# Shaping an antibody interface against a DUF2958 protein

The target is a DUF2958 domain-containing protein from Bacteroidota, possibly one domain of a longer chain: MKLYTQAQYEQLIKNGQNRGKDHYPVIKLFMPGTGCTWLITELDPEEPDLAFGLCDLGMGFPELGYVSLDEISSVKTRWGLGVERDLHFEAKYPISVYASAARSRDCITEDDTILSRFLKKKPPGCTPS

The starting binder is an antibody Fv: VH: QVQLQQSGADLVRPGASVKLSCTASGFPFTSFFMHWVKQRPEQGLEWIGRILMYNGKTKYAPKFQDKATLTADTSSNTAYLQLSSLTSEDTAVYYCGRGHGFRSWGQGTTLTVSS VL: DIVMTQSQKLMSTSVGDRVSITCKASQIVNTEVAWYQQKPGQSPKPLIYLTSLRHTGVPDRFTGSGSGTDFTLTINNVQSDDLADYFCLQNYELPYTFGAGTKLELK

The two are predicted to dock like this:
Amino acid sequence: MKLYTQAQYEQLIKNGQNRGKDHYPVIKLFMPGTGCTWLITELDPEEPDLAFGLCDLGMGFPELGYVSLDEISSVKTRWGLGVERDLHFEAKYPISVYASAARSRDCITEDDTILSRFLKKKPPGCTPS
Amino acid sequence: QVQLQQSGADLVRPGASVKLSCTASGFPFTSFFMHWVKQRPEQGLEWIGRILMYNGKTKYAPKFQDKATLTADTSSNTAYLQLSSLTSEDTAVYYCGRGHGFRSWGQGTTLTVSS
Amino acid sequence: DIVMTQSQKLMSTSVGDRVSITCKASQIVNTEVAWYQQKPGQSPKPLIYLTSLRHTGVPDRFTGSGSGTDFTLTINNVQSDDLADYFCLQNYELPYTFGAGTKLELK
């Protein structure tokens, strides 16, 4: 299964060359029939198998971190399904928004009404509209 | 929830080597970094290095390049820190930490190097 | 090596106060800064990573901010349980480096 297009790969590598910026997710990966979802922002330029993103393993603690694309691709469910790329995913927010929303929900969410609550805020007492 | 269990306190003589362990449980993949950190009261926290549990690739702080060796056993999800040519400067508490931002910390292993 | 400077070695406070602990990097680290709490005899407890993201179980009264070289951990409504040492870490560039720590104590 190809997990990214050439254009996505180039963007992921470019993001990996500029670590610590609040990048938008480039690809969404998931394992059908499970709660596993990954929103990937970066590939390591020196080791492109190593991805960085928001990782939700269906265990109630989504976290930003690293993942080996080879490892997650090597796993099959008991129904023989492996990791797939969501062909219709288009990120609308930077990764920090997805991460904050996921922490509040104990899972990754793509619900705009939830995500919009976590757009960058002014000092305490201010709310974005 | 990921838990990190470290090996017990150790008392060793100068010139020896020691191998400390850190076992992760509660995480179904090996695609995470295990970091090692040294703590002494006067020197604070010092990052020793990291190992990617999945493939055993390592990075070290230059200060520890010739002192520390990191290895991993994926079958038991255990990382190891080997310290060689021990001196009194190696007396410290050693922590393992998992993942980006050190999301989990082990309980620490006290190493005492004494003649 | 990137030096992480916590200029405040000791801060005295009262329950209910708002305190800000600062950490300055010797060069740009983007947002790759984390904060830890450590009490005597315990391992560090993670609070904040990527400058402003709270770890699971960390109360909302702990907030992180900053970018580039200047970073702040803010504790609102300080409680007696918050009396501890606080360390910053940069994990942007190898070797990763910690600040020397800030001890928070009661007046």
């Amino acid at each position: 299964m190809k997990l990214y297009t050439q254009a996505q790969y180039e963007q992921l590598i470019k993001n990996g060359q500029n670590r610590g910026k609040d990048h938008y997710p480039v690809i969404k990966l998931f394992m059908p029939g499970t709660g596993c979802t990954w929103l990937i922002t970066e590939l390591d330029p020196e080791e492109p198998d190593l991805a960085f993103g928001l990782c939700d393993l269906g265990m109630g603690f989504p976290e930003l971190g690293y993942v080996s694309l080879d490892e997650i691709s090597s796993v099959k469910t008991r129904w023989g399904l492996g990791v797939e790329r969501d062909l219709h995913f288009e990120a609308k927010y930077p990764i920090s928004v997805y991460a904050s929303a996921a922490r509040s929900r104990d899972c990754i969410t793509e619900d705009d009404t939830i995500l919009s609550r976590f757009l960058k805020k002014k000092p305490p007492g201010c709310t974005p509209s | 929830q990921v838990q990190l269990q470290q090996s017990g306190a150790d008392l060793v003589r100068p010139g020896a080597s020691v191998k400390l362990s850190c076992t992760a449980s509660g995480f179904p993949f090996t695609s995470f970094f295990m970091h090692w950190v040294k703590q002494r009261p006067e020197q604070g926290l010092e990052w020793i290095g990291r190992i990617l549990m999945y493939n055993g690739k390592t990075k070290y702080a230059p200060k520890f390049q010739d002192k520390a060796t990191l290895t991993a056993d994926t079958s038991s999800n255990t990382a190891y820190l080997q310290l060689s040519s021990l001196t009194s400067e190696d007396t410290a508490v050693y922590y393992c930490g998992r993942g980006h931002g050190f999301r989990s910390w082990g309980q620490g292993t006290t190493l005492t190097v004494s003649s | 090596d990137i030096v992480m400077t916590q200029s405040q070695k000791l801060m005295s406070t009262s329950v209910g106060d708002r305190v800000s602990i600062t950490c300055k990097a010797s060069q740009i680290v983007n947002t790759e800064v984390a904060w830890y709490q450590q009490k005597p005899g315990q391992s560090p407890k993670p609070l904040i990573y990527l400058t402003s993201l709270r770890h699971t179980g960390v109360p909302d009264r702990f907030t992180g901010s900053g970018s580039g070289t200047d970073f702040t951990l803010t504790i609102n409504n300080v409680q007696s349980d918050d009396l501890a040492d606080y360390f910053c870490l940069q994990n942007y560039e190898l070797p990763y480096t910690f600040g020397a720590g800030t001890k928070l104590e009661l007046k």

The site centres on strands carrying Trp38, Leu50, Phe52 and the stretch from Glu63 to Ser68. Around them lie helical residues such as Asp70, Glu71 and Arg103, and loops bearing Arg19, Gly20, Glu47, Leu57 and Phe61. Target residues have no prefix, while H: and L: mark the antibody's heavy and light chains, each numbered sequentially.

All structures and outcomes here are computed, and none has been checked by experiment. Each design is made from the running best and compared with it.

## The Gly20 loop and the two helical contacts

The first design carries L:T31L in CDR-L1. The original threonine rests against Gly20 and hydrogen-bonds to its backbone through both side chain and main chain. The modelled interaction gets stronger, making this the running best. Leucine keeps the main-chain bond and lies against Lys21, so contact with the lysine's greasy stem may be worth more than the lost hydroxyl.

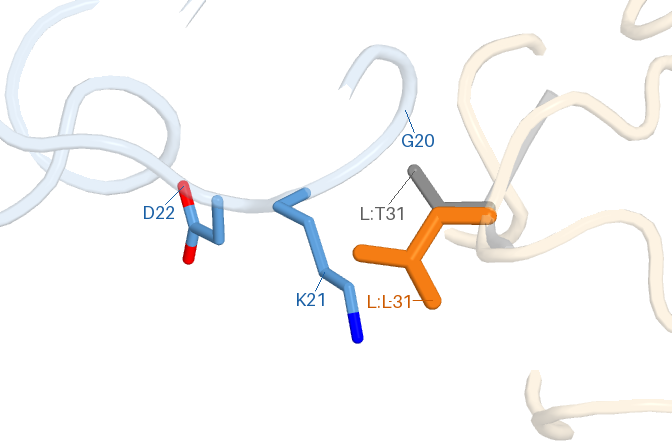
L:T31L beside Gly20, Lys21 and Asp22, with the old side chain in gray, the new one in orange and target residues in blue. Throughout, dashed lines are the polar contacts of just the one model drawn; the description keeps to bonds found in a majority of the models.

Next comes H:T30S/L:R54Q. H:Thr30, in CDR-H1, hydrogen-bonds to Glu71 through its backbone and hydroxyl. L:Arg54, in CDR-L2, makes a backbone bond to the target's Arg103 but also sets a positive charge against it. Computed binding goes up, and both mutations are carried forward. Serine retains only the backbone bond, while glutamine adds a side-chain hydrogen bond to Arg103. Relief of charge repulsion is a plausible reason, though neither mutation is tested alone.

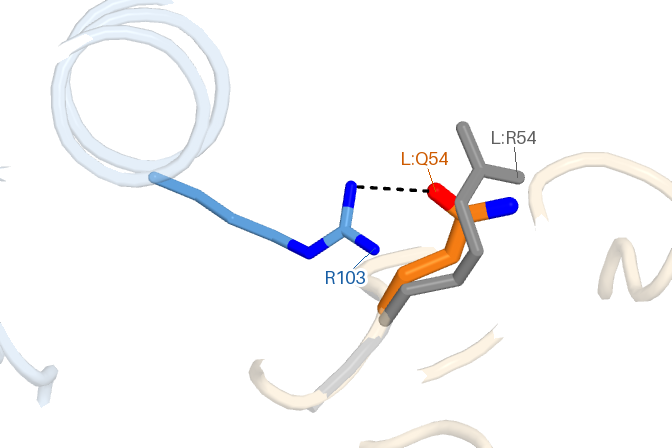
L:R54Q next to the target's Arg103.

## The central strands

In CDR-H2, H:L52F replaces a leucine that leans on Leu50. This design ranks better and becomes the running best. Phenylalanine touches Ser68 as well as Leu50, probably because its broad ring covers more of the strand surface. Other contacts shift too: H:Tyr54 gains a hydrogen bond to Asp70, H:Phe27 reaches Phe61 and H:Phe29 reaches Val75, while H:Ser31 packs less against Ser68.

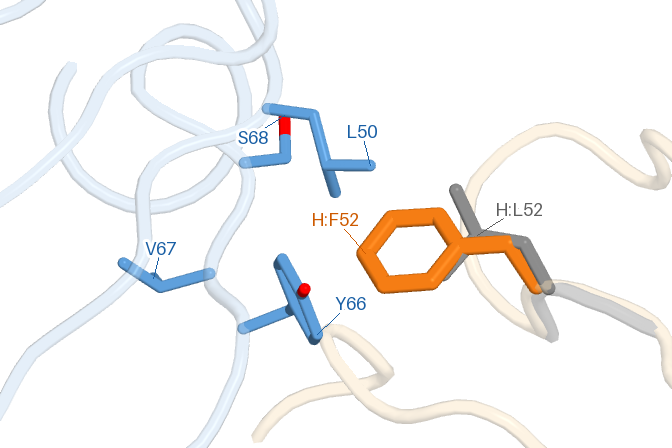
H:L52F with Leu50, Tyr66, Val67 and Ser68.

H:R103S shortens a CDR-H3 arginine that lies against Glu63 and forms a salt bridge with it. Computed binding holds level, so the arginine stays. Serine hydrogen-bonds to Glu63 instead, and L:Tyr49 picks up a bond to the Leu64 backbone. The salt bridge appears replaceable, perhaps because H:Arg98 also pairs with Glu63.

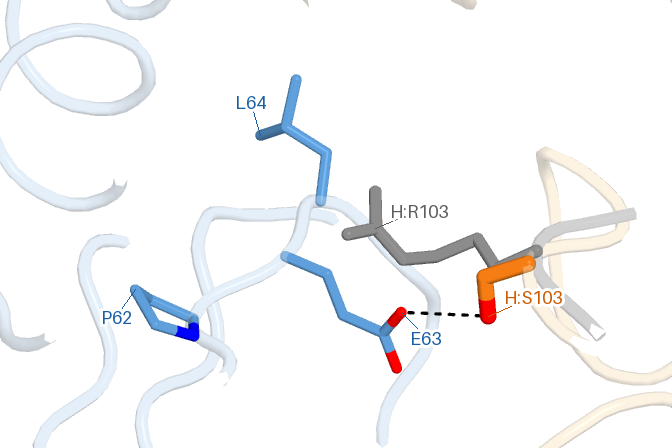
H:R103S near Pro62, Glu63 and Leu64.

## CDR-H2 and the surrounding loops

H:F52L/L:N30E restores leucine where phenylalanine covers Leu50 and Ser68, and replaces a CDR-L1 asparagine that bonds to the Arg19 backbone and touches Gly20 and Lys21. The modelled interaction gets weaker, and the pair is dropped. Leucine loses Ser68, and H:Tyr54 lets go of Asp70. Glutamate stays beside Gly20 and Lys21 but lacks the backbone bond. Undoing the earlier phenylalanine gain could explain the decline, leaving the glutamate's own effect uncertain.

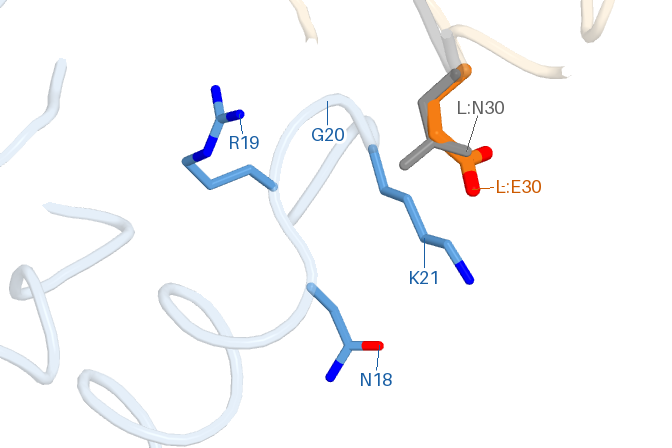
L:N30E alongside Asn18, Arg19, Gly20 and Lys21.

H:K57R exchanges the CDR-H2 lysine that rests on Glu47 and forms a salt bridge with it. The ranking is essentially unchanged, and lysine is retained. Arginine makes the same contacts, suggesting that either positive side chain serves here.

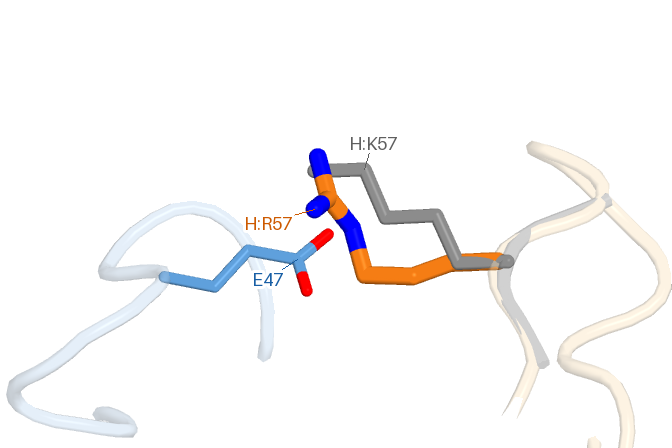
H:K57R facing Glu47.

At the edge of CDR-H1, H:G26I puts a branched side chain on a glycine that only grazes Met59 and Phe61. Predicted binding stays about the same, and the mutation is not kept. Isoleucine finds no lasting contact with the target, so its added hydrophobic surface seems to go unused.

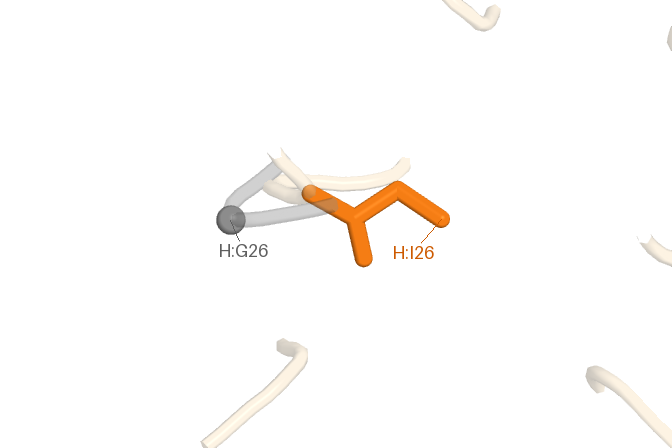
H:G26I, with no target residue near enough to draw.

## Charged and polar patches

H:R103K/L:E32Y alters salt bridges on both chains: H:Arg103 pairs with Glu63, while L:Glu32, in CDR-L1, pairs with Arg19 and touches Gly20. Computed binding goes down sharply, and the design is set aside. Lysine touches Glu63 and bonds to the Leu64 backbone. Tyrosine lies against Arg19 and Gly20, bonding to the latter's backbone, but neither salt bridge survives. Since serine is tolerated at H:103, the lost charge pairing with Arg19 is the likelier cause, although this design cannot separate the two.

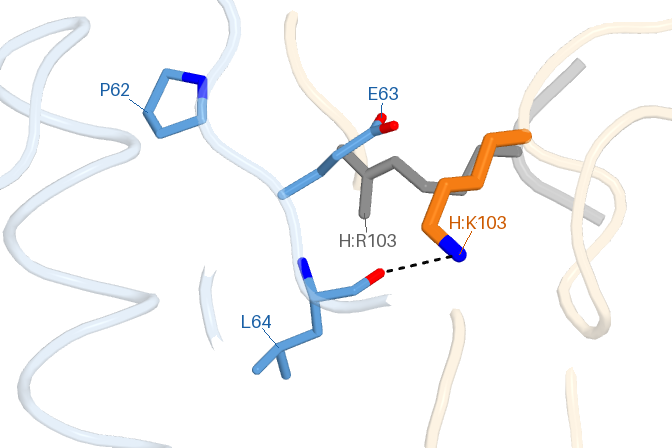
H:R103K beside Pro62, Glu63 and Leu64.

H:Y54R replaces the CDR-H2 tyrosine that spans Ser68, Asp70 and Glu71 and hydrogen-bonds to Asp70. The mutation is predicted to impair binding, so tyrosine remains. Arginine touches only Glu71 and forms no salt bridge, despite the acidic surroundings. The ring's fit and its well-placed hydroxyl apparently matter more than a complementary charge.

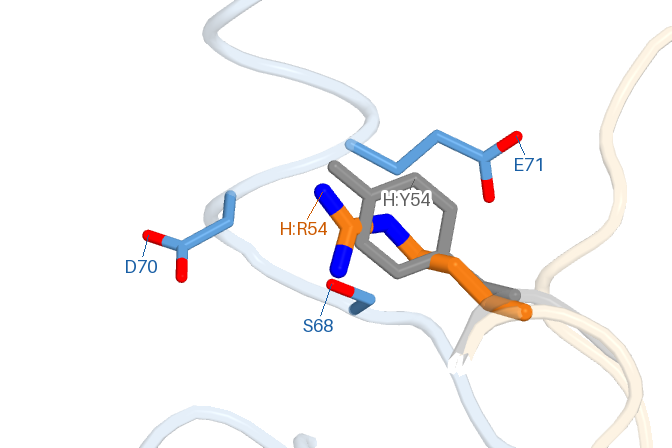
H:Y54R with Ser68, Asp70 and Glu71.

H:Y54L/L:T56L changes that same tyrosine, along with a CDR-L2 threonine that just brushes the target's Arg103. This design ranks much worse and is discarded. Like arginine, H:Leu54 keeps only the Glu71 contact, while L:Leu56 merely skims Gly60, Phe61, Arg103 and Asp106. Losing the tyrosine's hold on Ser68 and Asp70 probably contributes again, but the light-chain mutation may share the cost.

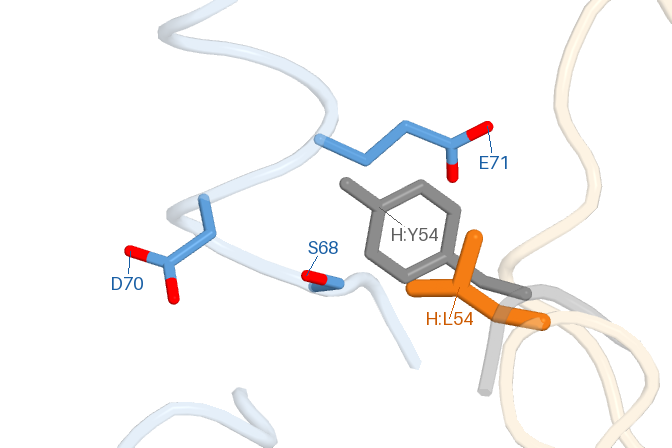
H:Y54L against Ser68, Asp70 and Glu71.

## Along CDR-H1

H:G26L returns to the glycine on the fringe of Met59 and Phe61. The modelled interaction is no stronger or weaker to speak of, so glycine stays. Leucine makes only glancing contact with Met59, apparently too little to matter.

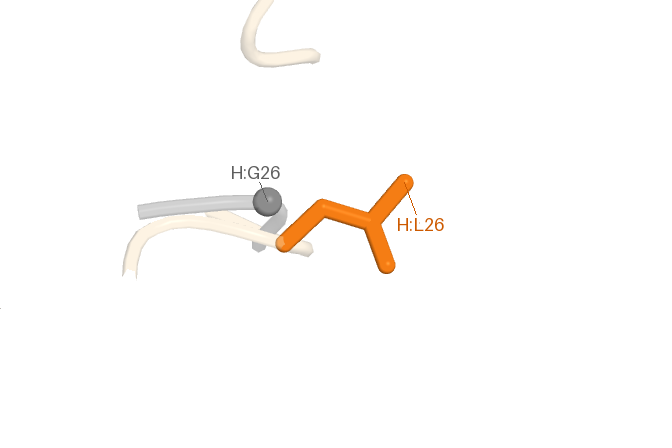
H:G26L, with no target residue within drawing range.

H:S31R enlarges a serine that sits against Val67, bonds to the Ser68 backbone and engages Glu71 through its hydroxyl and main chain. It is predicted to diminish binding greatly and is not adopted. Arginine touches Val67 and Glu71, but of the serine's hydrogen bonds only the main-chain one to Glu71 remains. H:Val2 and H:Phe27 also lose Phe61, and H:Asn55 loses its bond to Glu47. The long side chain likely cannot fit this snug polar spot without disturbing the wider interface.

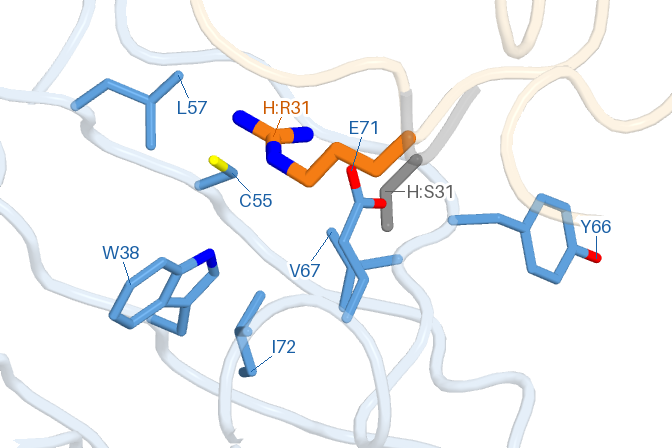
H:S31R among Trp38, Leu57, Tyr66, Val67, Glu71 and Ile72.

## Backbone contacts and the rim

L:H55N/L:N91D changes a CDR-L2 histidine whose backbone bonds to the target's Arg103, and a CDR-L3 asparagine that scarcely reaches Arg19. Computed binding is little changed, and neither mutation is kept. L:Asn55 preserves the backbone bond. L:Asp91 bonds to Arg19 through its own backbone, without forming a salt bridge, while H:Arg103 loses its bridge to Glu63. The gains and losses may cancel, or each may be minor.

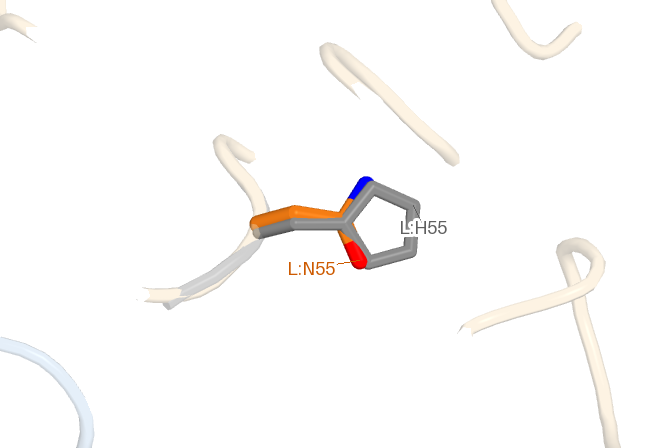
L:H55N, with no target residue close enough to show.

H:G26D introduces a negative charge where glycine lightly brushes Met59 and Phe61. The design ranks about level with the running best, which stands. Aspartate hardly reaches Met59 and finds no charged partner, consistent with a position facing mostly solvent.

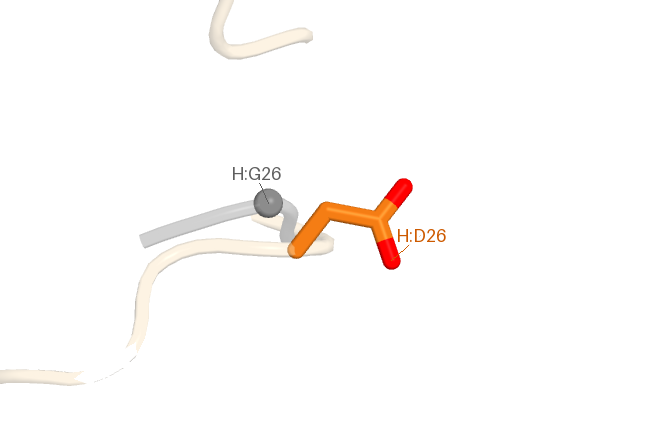
H:G26D, shown without target residues because none is close enough.

H:G26T places a small polar side chain at the same spot near Met59 and Phe61. Predicted binding again shows no real change, and glycine is kept. Threonine only skims Met59. Hydrophobic, acidic and polar replacements all behave alike, so this position seems to contribute little.

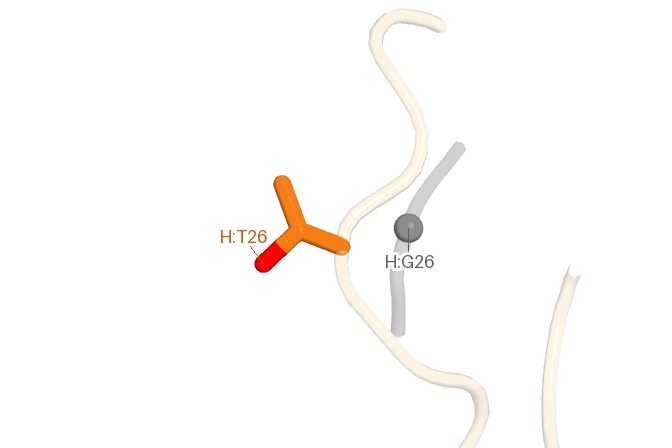
H:G26T, with no target residue lying near enough to appear.

L:H55G removes the side chain from the histidine whose backbone meets the target's Arg103. The modelled interaction holds steady, and the running best is unchanged. Glycine makes the same bond, as asparagine does, which suggests the main chain does the work. The salt bridge from H:Arg103 to Glu63 disappears again at no evident net cost.

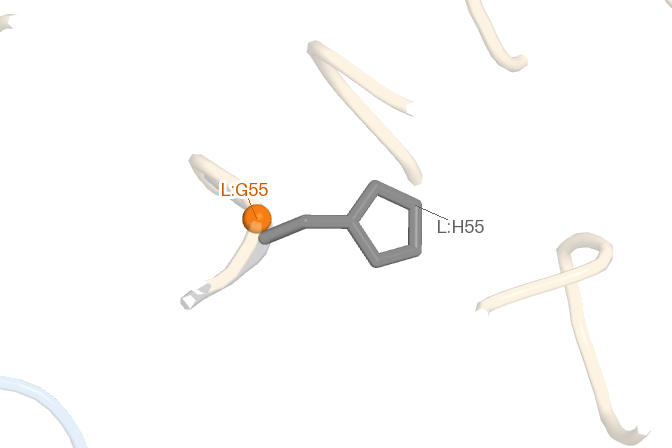
L:H55G, with no target residue close enough to be drawn.

H:P28A/L:L50F trims a CDR-H1 proline resting on Leu57 and Met59 and enlarges a CDR-L2 leucine that hardly meets Leu64. The pair ranks about the same and is not carried forward. Alanine has no persistent target contact, whereas phenylalanine settles against Gly20 and Leu64. A loss on one chain may offset a gain on the other, but neither is isolated.

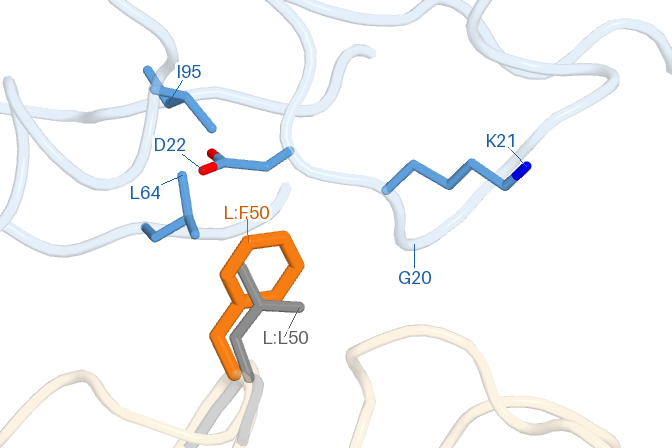
L:L50F amid Gly20, Lys21, Asp22, Leu64 and Ile95.

## What this target wants from a binder

The best design overall combines H:T30S/H:L52F/L:T31L/L:R54Q. It ranks far better than the start, and its interface is predicted with confidence.

Its sequence is: VH: QVQLQQSGADLVRPGASVKLSCTASGFPFSSFFMHWVKQRPEQGLEWIGRIFMYNGKTKYAPKFQDKATLTADTSSNTAYLQLSSLTSEDTAVYYCGRGHGFRSWGQGTTLTVSS VL: DIVMTQSQKLMSTSVGDRVSITCKASQIVNLEVAWYQQKPGQSPKPLIYLTSLQHTGVPDRFTGSGSGTDFTLTINNVQSDDLADYFCLQNYELPYTFGAGTKLELK

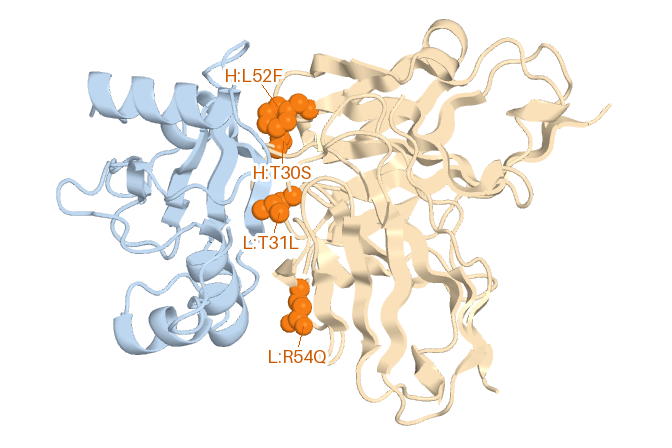
The whole final complex, with the target in pale blue, the binder in pale orange and side chains that differ from the start as orange spheres.

The predictions favor aromatic coverage of the strands and the adjoining helix: phenylalanine at H:52 over Leu50 and Ser68, and tyrosine at H:54 reaching Asp70. Between these surfaces, H:31 suits a small hydrogen-bonding residue such as serine, able to engage Ser68 and Glu71. H:Phe27, H:Phe29 and H:Phe33 supply further hydrophobic contact, though none is tested by mutation.

On the light chain, the predictions favor leucine at L:31 beside Lys21. Evidence from paired mutations also points to neutral glutamine at L:54 beside the target's Arg103, and to keeping glutamate at L:32 opposite Arg19. Lysine and arginine serve equally at H:57, while H:26 and L:55 tolerate every replacement tried and H:103 accepts serine.

The changes to avoid are a bulky side chain at H:31, loss of the ring at H:52 or H:54, and probably loss of the charge at L:32. A nearby acid is not reason enough to add arginine: at both H:31 and H:54, it displaces well-placed hydrogen bonds and predicted binding falls.